Substitutions in an antibody Fv designed against a Viridibacillus tetratricopeptide repeat protein

Target, a Viridibacillus tetratricopeptide repeat group 5 domain-containing protein (possibly a single domain): MQRLEKVLKLRANNLLKDSNQLMMNIQHDFPEDAFVNYQTAWSFDVLGLENEAIPYYEKAIKLGLDNQDEPNAYLGLGSTFRTIGEYQKSEKVFQEGITKYPEFKALQVFYAMTLFNLKKHEDSIGQLLDVITTSTKDASIKDYERAIHFYKDKLHLVW

Starting Fv: VH: EVQLLESGPELVRLGASVKVSCKASGYSPTYSLEYWVKQSHGKSLEWIGYIFPKGAFTSYNQKFKGKATLTVDKSSSTAFMHLNSLTSEDSAVYYCAREGQGRLSDTGLDYWGQGTSVTVSS VL: DIVMTQAAPSVPVTPGESVSISCRSSKSLDDEEGVILLYWFLQRPGQSPQLLIYRASERSSGVPDRFSGSGSGTAFTLRISKVEAEDVGVYYCMQDSVDPPTFGGGTKLDVK

Predicted starting complex, target first:
Amino acid sequence: MQRLEKVLKLRANNLLKDSNQLMMNIQHDFPEDAFVNYQTAWSFDVLGLENEAIPYYEKAIKLGLDNQDEPNAYLGLGSTFRTIGEYQKSEKVFQEGITKYPEFKALQVFYAMTLFNLKKHEDSIGQLLDVITTSTKDASIKDYERAIHFYKDKLHLVW
Amino acid sequence: EVQLLESGPELVRLGASVKVSCKASGYSPTYSLEYWVKQSHGKSLEWIGYIFPKGAFTSYNQKFKGKATLTVDKSSSTAFMHLNSLTSEDSAVYYCAREGQGRLSDTGLDYWGQGTSVTVSS
Amino acid sequence: DIVMTQAAPSVPVTPGESVSISCRSSKSLDDEEGVILLYWFLQRPGQSPQLLIYRASERSSGVPDRFSGSGSGTAFTLRISKVEAEDVGVYYCMQDSVDPPTFGGGTKLDVK
């Protein structure tokens, strides 16, 4: 715990490289702890070392994260795959995460970005329109909710 | 938007206990140290302790060991500080503060609660 | 415990002038890697502390350029150039390099 406290303090002070090095040392000592693997993945990801992050994200999910951590781990892994151009792997990760955590709307937003990269532009817009209508407090958008839902998968049609 | 919302003012009797809450919103507090700080009237700030919500790990200032107990309810994103055996010296404003999570613009002890005034009466 | 000392409890200043606020630690705050977890906060009247500076010299997001921090070892300085009326309040240094975290006694900036 004392080393993890230092990881957090270094992170809070934007010393991300030092934090990553210390997190790797912790992971070496606790290689089967899901949270440790998740935090190690995140520490690589924030440095732009996405390829290094992937195995740790995958291991964390396999080991089993609690329901407060796991949606963010899916988001991190899916976004990491998208960043390195592995769009089909990204799509699969986001689909799994959304199925398991449908109320965690951030997954749907990032999924739409991956759909854009896959040239699935109607699906991408459809996901974003769904998020907008289910998450907005804007009365003018709410007034058109039914119309938005009707058109979100019919964007190429002429009426 | 990041916010820490503390419970409201407390007027309590000598020897009683009080529990101050700190509800986090706009971020997940799971990976962030939550600091607790005391400010007596006209005096400086004193660190009470912090809690790491993942695993509920705590660290306390020796001055406050036995006086303060920090806990967390992860499901409500709410941290708690329990003060026991209250004396007049415990009358103060109590702050919670979060440590940034290493996002590009989130650094240091960047967000503080509004403070909870605790007044111990005889 | 590391004692943080702000020798000046109060500093009067006229808007447009520059001011420096000192903070000293009872031991060096540099660790083996040269990391210094030294913070500066402003507490305006009736408000919570506001982070100004982290890591001794780094401005927090949204903090104006007129605030700057410097120092290492045991001696740290917050400089405010071209003081504005809104800068009134009490300035605290805090170290988090060595447990327990400790605060300085505060320096009130009395803007006339």
């Amino acid at each position: 715990m004392q080393r993890l406290e230092k990881v957090l303090k270094l992170r809070a002070n934007n010393l991300l490289k030092d934090s990553n090095q210390l997190m790797m040392n912790i992971q070496h000592d606790f290689p089967e702890d899901a949270f440790v693997n998740y935090q190690t993945a995140w520490s690589f990801d924030v440095l732009g070392l996405e390829n290094e992050a992937i195995p740790y994200y995958e291991k964390a999910i396999k080991l089993g994260l609690d329901n407060q951590d796991e949606p963010n781990a899916y988001l991190g892994l899916g976004s990491t795959f998208r960043t390195i151009g592995e769009y089909q792997k990204s799509e699969k990760v986001f689909q799994e995460g959304i199925t398991k955590y449908p109320e965690f709307k951030a997954l749907q937003v990032f999924y739409a970005m991956t759909l854009f990269n896959l040239k699935k532009h109607e699906d991408s817009i459809g996901q974003l329109l769904d998020v907008i209508t289910t998450s907005t407090k804007d009365a003018s958008i709410k007034d058109y909710e039914r119309a938005i839902h009707f058109y979100k998968d019919k964007l190429h049609l002429v009426w | 938007e990041v916010q820490l919302l503390e419970s409201g003012p407390e007027l309590v009797r000598l020897g009683a206990s009080v529990k101050v809450s700190c509800k986090a919103s706009g971020y997940s507090p799971t990976y962030s140290l939550e600091y607790w700080v005391k400010q007596s009237h006209g005096k400086s700030l004193e660190w009470i302790g912090y809690i790491f919500p993942k695993g509920a790990f705590t660290s306390y200032n020796q001055k406050f060991k036995g006086k303060a107990t920090l806990t967390v309810d992860k499901s409500s994103s709410t941290a708690f500080m329990h003060l026991n055996s209250l004396t007049s010296e415990d009358s103060a404003v109590y702050y919670c503060a979060r440590e940034g999570q290493g996002r590009l613009s989130d650094t240091g002890l960047d967000y503080w609660g509004q403070g909870t005034s605790v007044t111990v009466s005889s | 415990d590391i004692v943080m000392t702000q020798a000046a409890p109060s500093v009067p200043v006229t808007p447009g002038e520059s001011v420096s606020i000192s903070c000293r630690s009872s031991k060096s705050l540099d660790d083996e890697e040269g990391v210094i977890l030294l913070y500066w906060f402003l507490q305006r009247p009736g408000q919570s502390p506001q982070l100004l500076i982290y890591r001794a010299s780094e401005r927090s997001s949204g903090v104006p350029d007129r605030f700057s921090g410097s120092g290492s070892g045991t001696a740290f300085t917050l400089r405010i150039s071209k003081v504005e009326a809104e800068d009134v309040g009490v300035y605290y240094c805090m170290q988090d390099s060595v447990d327990p975290p400790t605060f300085g006694g505060g320096t009130k900036l009395d803007v006339k």

The site centred on the target's helical stretch from Leu4 to Asn13, together with Phe35 and a patch around Asp66 and Asp69. VH lay over Leu4, Leu8, Ala12 and Phe35, VL met Lys6, Asn13 and Leu15, and both chains reached Lys9. Binder residues are labelled VH or VL and numbered sequentially along each chain; unlabelled residues are the target's. Binding was never measured, and all structures and outcomes were computed.

1. VH G108V seemed, at first pass, to hurt predicted binding. In CDR-H3, VH Gly108 had made a backbone-to-backbone hydrogen bond with Ala12, whereas the mutant could not be placed reliably. A branched side chain may have obstructed this close approach. The starting design remained the running best.

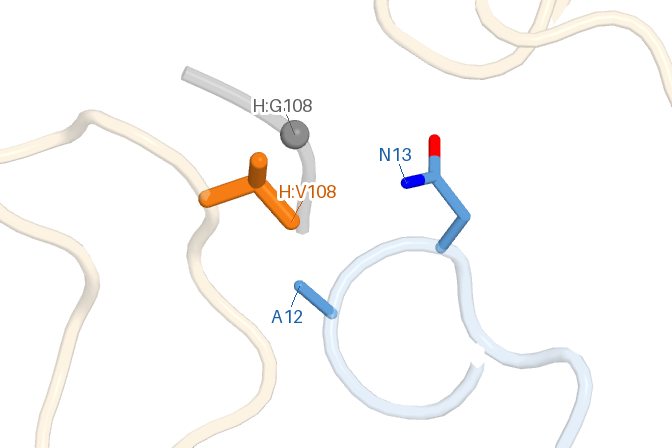
VH G108V beside Ala12 and Asn13, with the old side chain gray, the new one orange and target residues blue. Here and below, any dashes link polar atoms that lie close in one sampled model; the description keeps to bonds found in a majority of the models.

2. In simulations, VH L33V+F57Y bound far less favorably than the running best and was dropped. VH Leu33 (CDR-H1) had rested on Leu8 and Lys9, and VH Phe57 (CDR-H2) on Met1 and Glu5. No dependable binding mode emerged. The shorter valine may have left a gap, but either substitution could have been responsible.

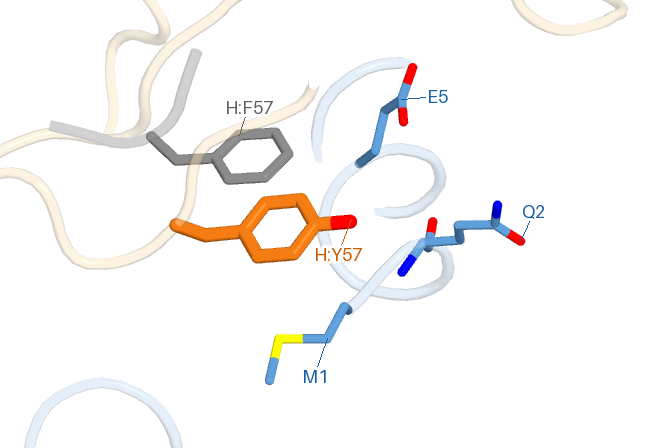
VH F57Y with Met1, Gln2 and Glu5.

3. Under VH G55F, predicted affinity went up. The CDR-H2 glycine had made no lasting contact, while phenylalanine lay against Met1 and Phe35. Covering these nonpolar side chains apparently outweighed VH Tyr31 losing touch with Tyr38 and Gln39. This mutant became the running best.

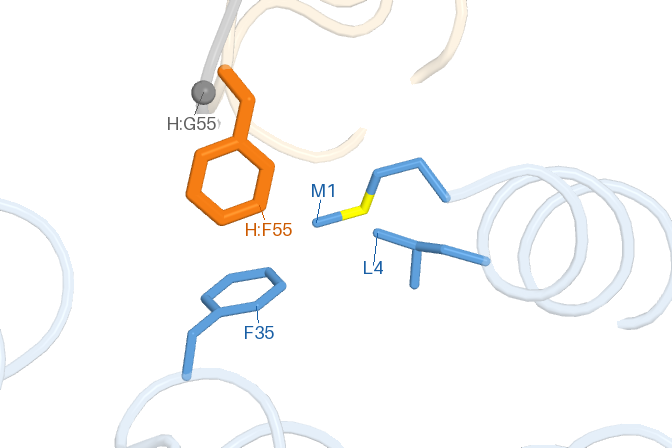
VH G55F with Met1, Leu4 and Phe35.

4. Put simply, VH D106F made the modelled binder stick far less tightly, and it was discarded. VH Asp106 in CDR-H3 had only grazed Ala12, and the mutant's position was uncertain. So marginal a contact did not explain the loss, although the ring may have crowded the helix or reshaped the loop.

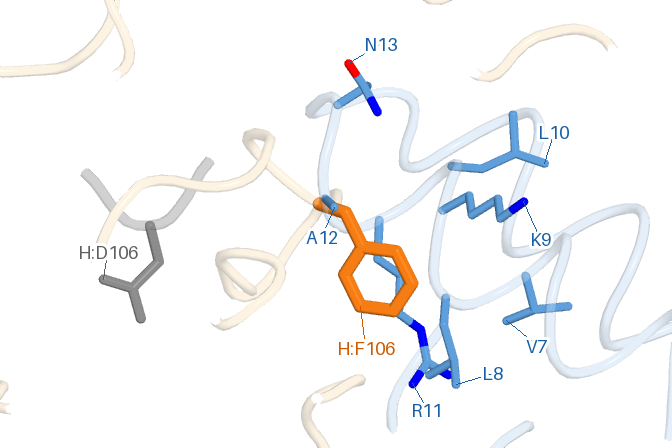
VH D106F, laid onto the earlier design's pose, beside Val7 through Asn13.

5. Carrying VH E99L, the binder was predicted to attach more firmly. The CDR-H3 glutamate had lain against Lys9 and Ala12; leucine kept both and added Leu8. An uncharged side chain probably suited this largely nonpolar surface better. VL gained contacts with Leu10 and Asn13, while VH Lys74 lost a hydrogen bond to Gln68. The substitution was carried forward.

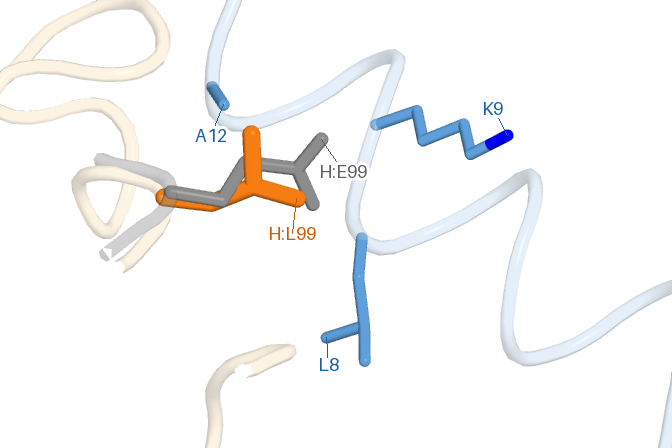
VH E99L with Leu8, Lys9 and Ala12.

6. For VH T107S+G108R, the computed verdict was a severely impaired binder, which was not kept. VH Thr107 had brushed Ala12 and VH Gly108 had hydrogen-bonded to it. Neither replacement engaged the target steadily, and VH Leu99 came away from Leu8, Lys9 and Ala12. This again suggested little room at VH 108, though the serine may have contributed.

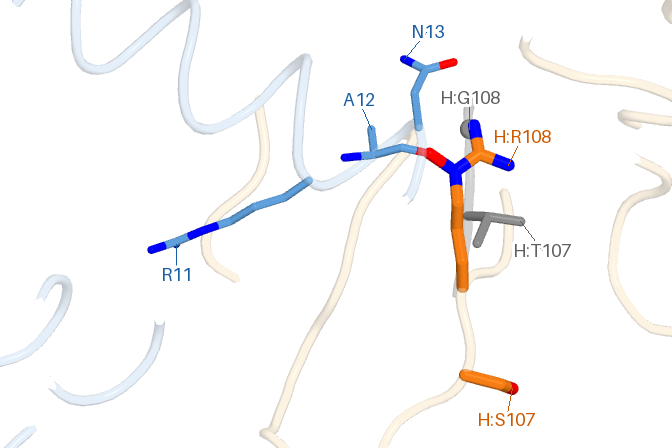
VH T107S+G108R near Arg11, Ala12 and Asn13, with the old binder laid onto the new pose.

7. VH Y50A+L99W appeared to hurt predicted binding badly and was dropped. Alanine in CDR-H2 gave up the hydrogen bond from VH Tyr50 to Glu5 and its packing against Glu5 and Lys9. Tryptophan still met Lys9 and Ala12 but missed Leu8, and VL Asp31 lost its salt bridge to Lys6. A cavity, excess bulk or both may have unseated the Fv.

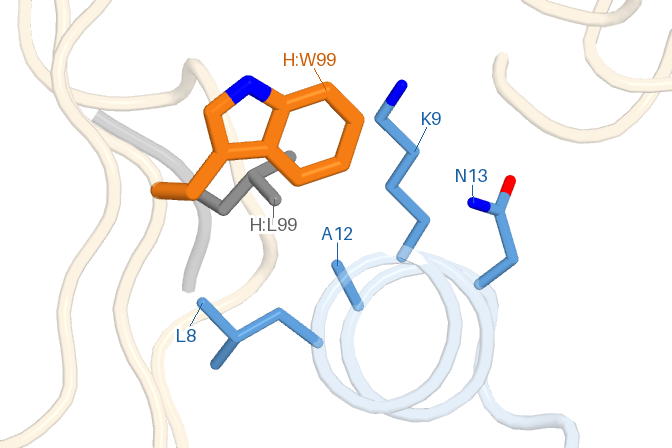
VH L99W with Leu8, Lys9, Ala12 and Asn13.

8. In the simulated complex, VH Y31F bound about as favorably as the running best, which was retained. The CDR-H1 tyrosine had touched Phe35 and hydrogen-bonded to Asp69. Phenylalanine let go of Asp69 and settled against Leu4, Leu8, Phe35 and Gln39, while VH Leu33 lost Leu8. Broader ring packing plausibly offset the missing hydroxyl.

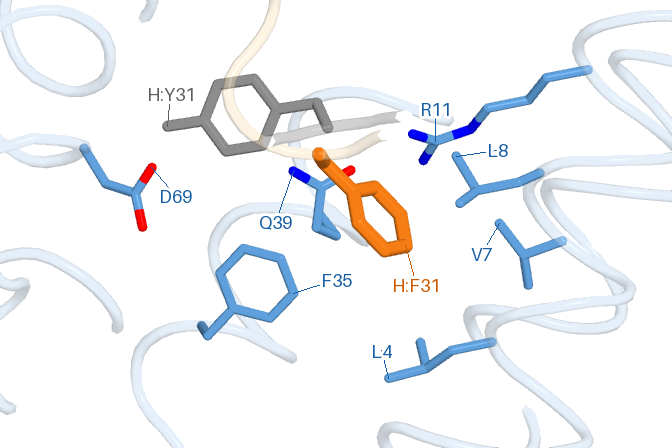
VH Y31F among Leu4, Leu8, Phe35, Gln39 and Asp69.

9. With VH L33D+K54E, predicted affinity fell steeply, and the pair was rejected. VH Lys54 in CDR-H2 had lain on Phe35 and formed salt bridges with Asp66 and Asp69. The mutant had no trustworthy placement. Glutamate would be expected to repel those aspartates, and aspartate at VH 33 would put charge against Leu8, but the effects were not separated.

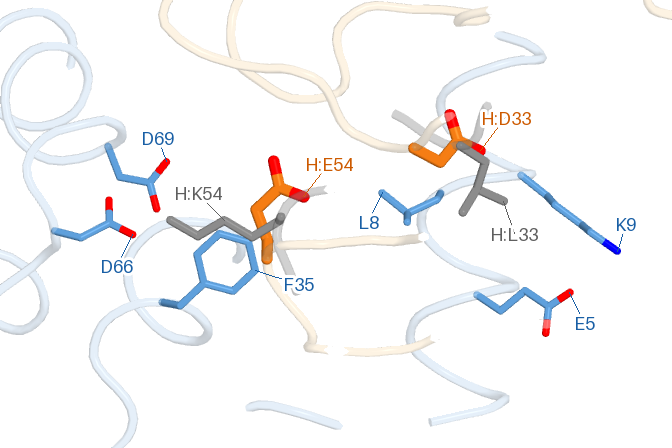
VH L33D+K54E with Leu8, Lys9, Phe35, Asp66 and Asp69.

10. VH F55S made the binder stick less tightly in the model, so the phenylalanine stayed. Serine held neither Met1 nor Phe35. Further away, VH Leu99 lost Leu8 and Lys9, and VH Gly108 lost its bond to Ala12. Together with the earlier glycine, this suggested that the position needed nonpolar bulk.

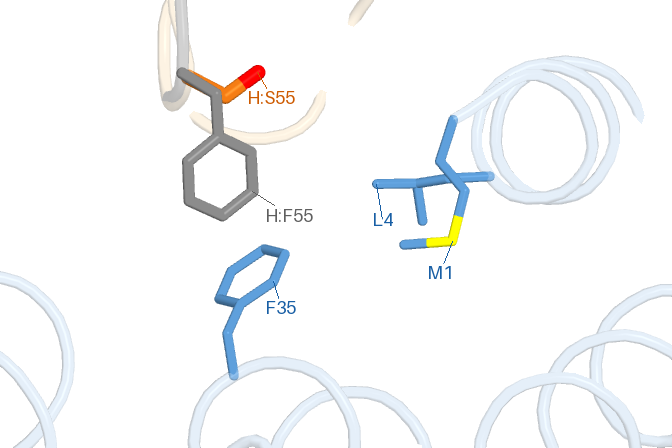
VH F55S with Met1, Leu4 and Phe35.

11. Carrying VL D31L, the Fv was expected to attach less firmly, and the substitution was dropped. The CDR-L1 aspartate had formed a salt bridge with Lys6, whereas leucine found no stable partner. Neighbouring VL Val35 and VL Leu37 lost Leu10 and Lys9, respectively, suggesting that the charge pair had helped anchor the loop.

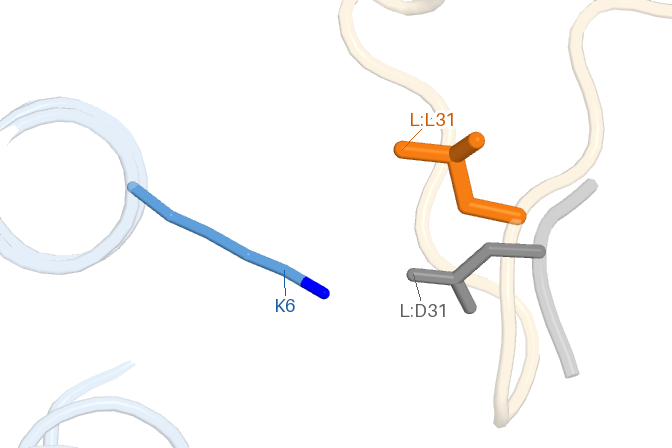
VL D31L beside Lys6.

12. For VH F52I+F57S, the computed verdict was an improved binder, which became the running best. In CDR-H2, VH 52 traded Leu4 and Leu8 for Glu5, while VH 57 still touched Met1. VH Tyr31 moved from Asp69 to Leu4, hydrogen-bonding to its backbone. VH Thr30 gained a hydrogen bond to Gln68, and VH Tyr50 lost one to Glu5. Smaller side chains may have let the loops reseat, but neither substitution could be credited alone.

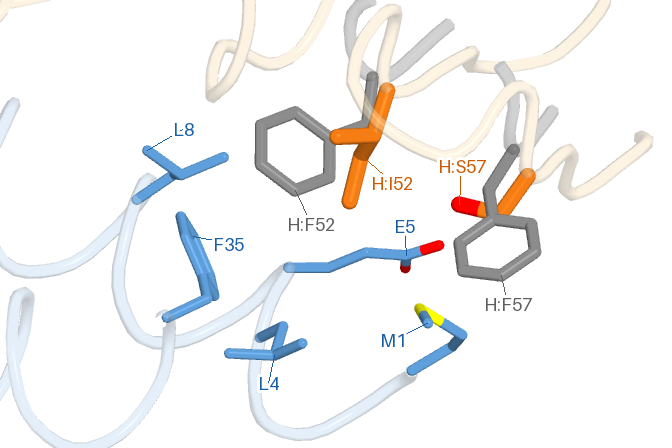
VH F52I+F57S with Met1, Leu4, Glu5, Leu8 and Phe35.

13. VH L33D+VL R55I seemed to hurt predicted binding severely and was discarded. VL Arg55 in CDR-L2 had hydrogen-bonded to Asn13 and Asn14 and leaned on Leu15. The model could not settle on a complex. Isoleucine lacks arginine's side-chain hydrogen-bond donors, but the aspartate introduced beside Leu8 could also have caused the loss.

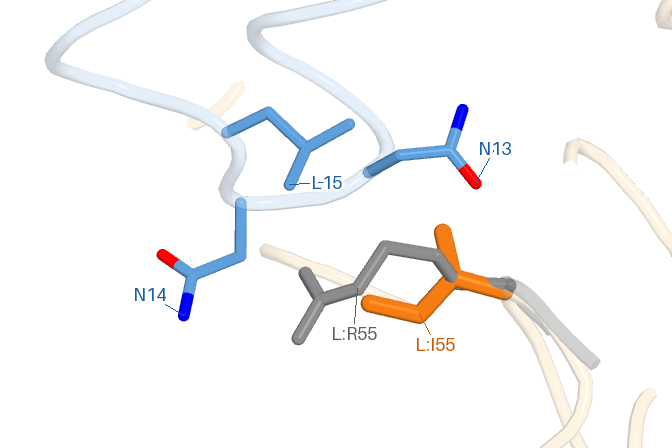
VL R55I with Asn13, Asn14 and Leu15.

14. In simulations, VH R103V bound about as favorably as the running best and was not adopted. Both arginine and valine at this CDR-H3 position rested on Trp42, implying that the contact did not depend on charge.

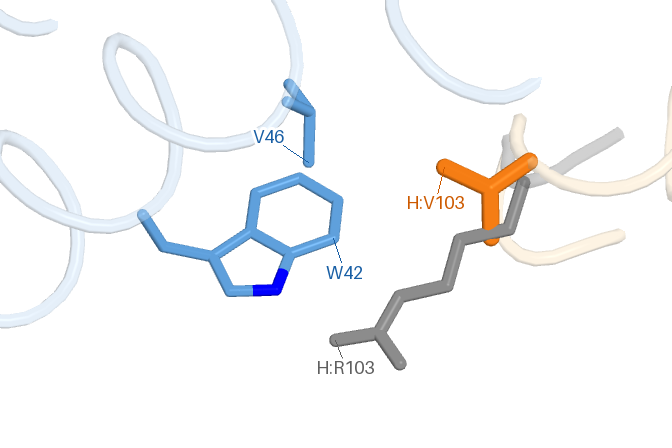
VH R103V with Trp42 and Val46.

15. Under VH R103I, predicted affinity held roughly steady, and the arginine again stayed. Isoleucine also met Trp42, although VH Phe55 lost Leu4 and hydrogen bonds to Gln68 and Asn14 lapsed. The aliphatic part of all three side chains probably served Trp42 adequately.

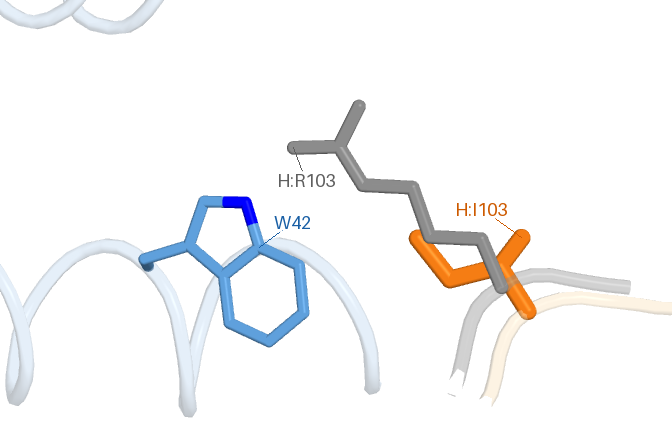
VH R103I beside Trp42.

16. In short, VH G100S+VL D99Q left the modelled binder sticking much as before and was not adopted. VH 100 in CDR-H3 skimmed Ala12 as either residue. In CDR-L3, VL Asp99 had paired with Lys9 while sitting near the like-charged Glu5; glutamine hardly reached either. The lost attraction and relieved repulsion may have cancelled.

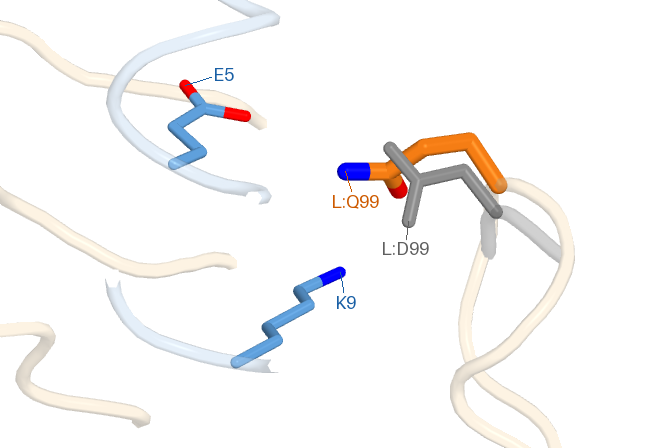
VL D99Q with Glu5 and Lys9.

The best design overall carried VH F52I+G55F+F57S+E99L. It was predicted to bind far better than the starting Fv, with a confidently modelled interface.

Final Fv: VH: EVQLLESGPELVRLGASVKVSCKASGYSPTYSLEYWVKQSHGKSLEWIGYIIPKFASTSYNQKFKGKATLTVDKSSSTAFMHLNSLTSEDSAVYYCARLGQGRLSDTGLDYWGQGTSVTVSS VL: DIVMTQAAPSVPVTPGESVSISCRSSKSLDDEEGVILLYWFLQRPGQSPQLLIYRASERSSGVPDRFSGSGSGTAFTLRISKVEAEDVGVYYCMQDSVDPPTFGGGTKLDVK

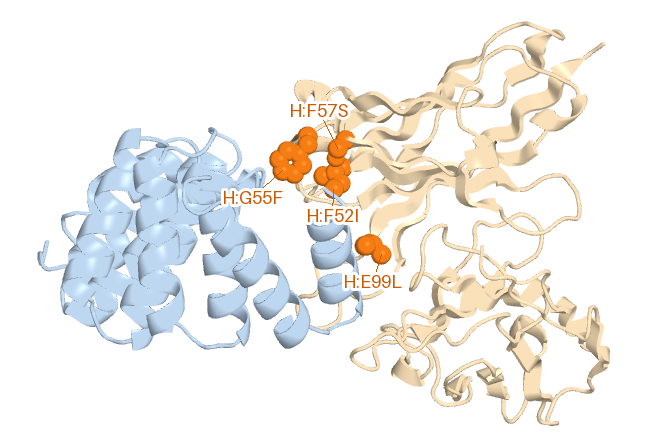
The final complex, with the target pale blue, the binder pale orange and side chains differing from the start as orange spheres.

The predictions favored nonpolar cover on the target's hydrophobic surface: phenylalanine at VH 55 over Met1, Leu4 and Phe35, leucine at VH 99 over Leu8, Lys9 and Ala12, and either tyrosine or phenylalanine at VH 31. Bulk was not favored everywhere, since isoleucine and serine together outperformed the phenylalanines at VH 52 and VH 57. Glycine was preferred at VH 108, against the Ala12 backbone, and aspartate at VL 31, opposite Lys6. VH 103 accepted arginine, valine or isoleucine.

The predictions also supported keeping VH Leu33 on Leu8, VH Tyr50 on Glu5 and Lys9, VH Lys54 at the acidic patch and VL Arg55 at Asn13, although these were only changed in pairs. VL Asp96, which formed a salt bridge with Lys9, went untested. The choices to avoid were a small residue at VH 55, added bulk at VH 106 or VH 108, leucine in place of VL Asp31 and, less certainly, tryptophan at VH 99 or acidic residues facing Leu8, Asp66 and Asp69.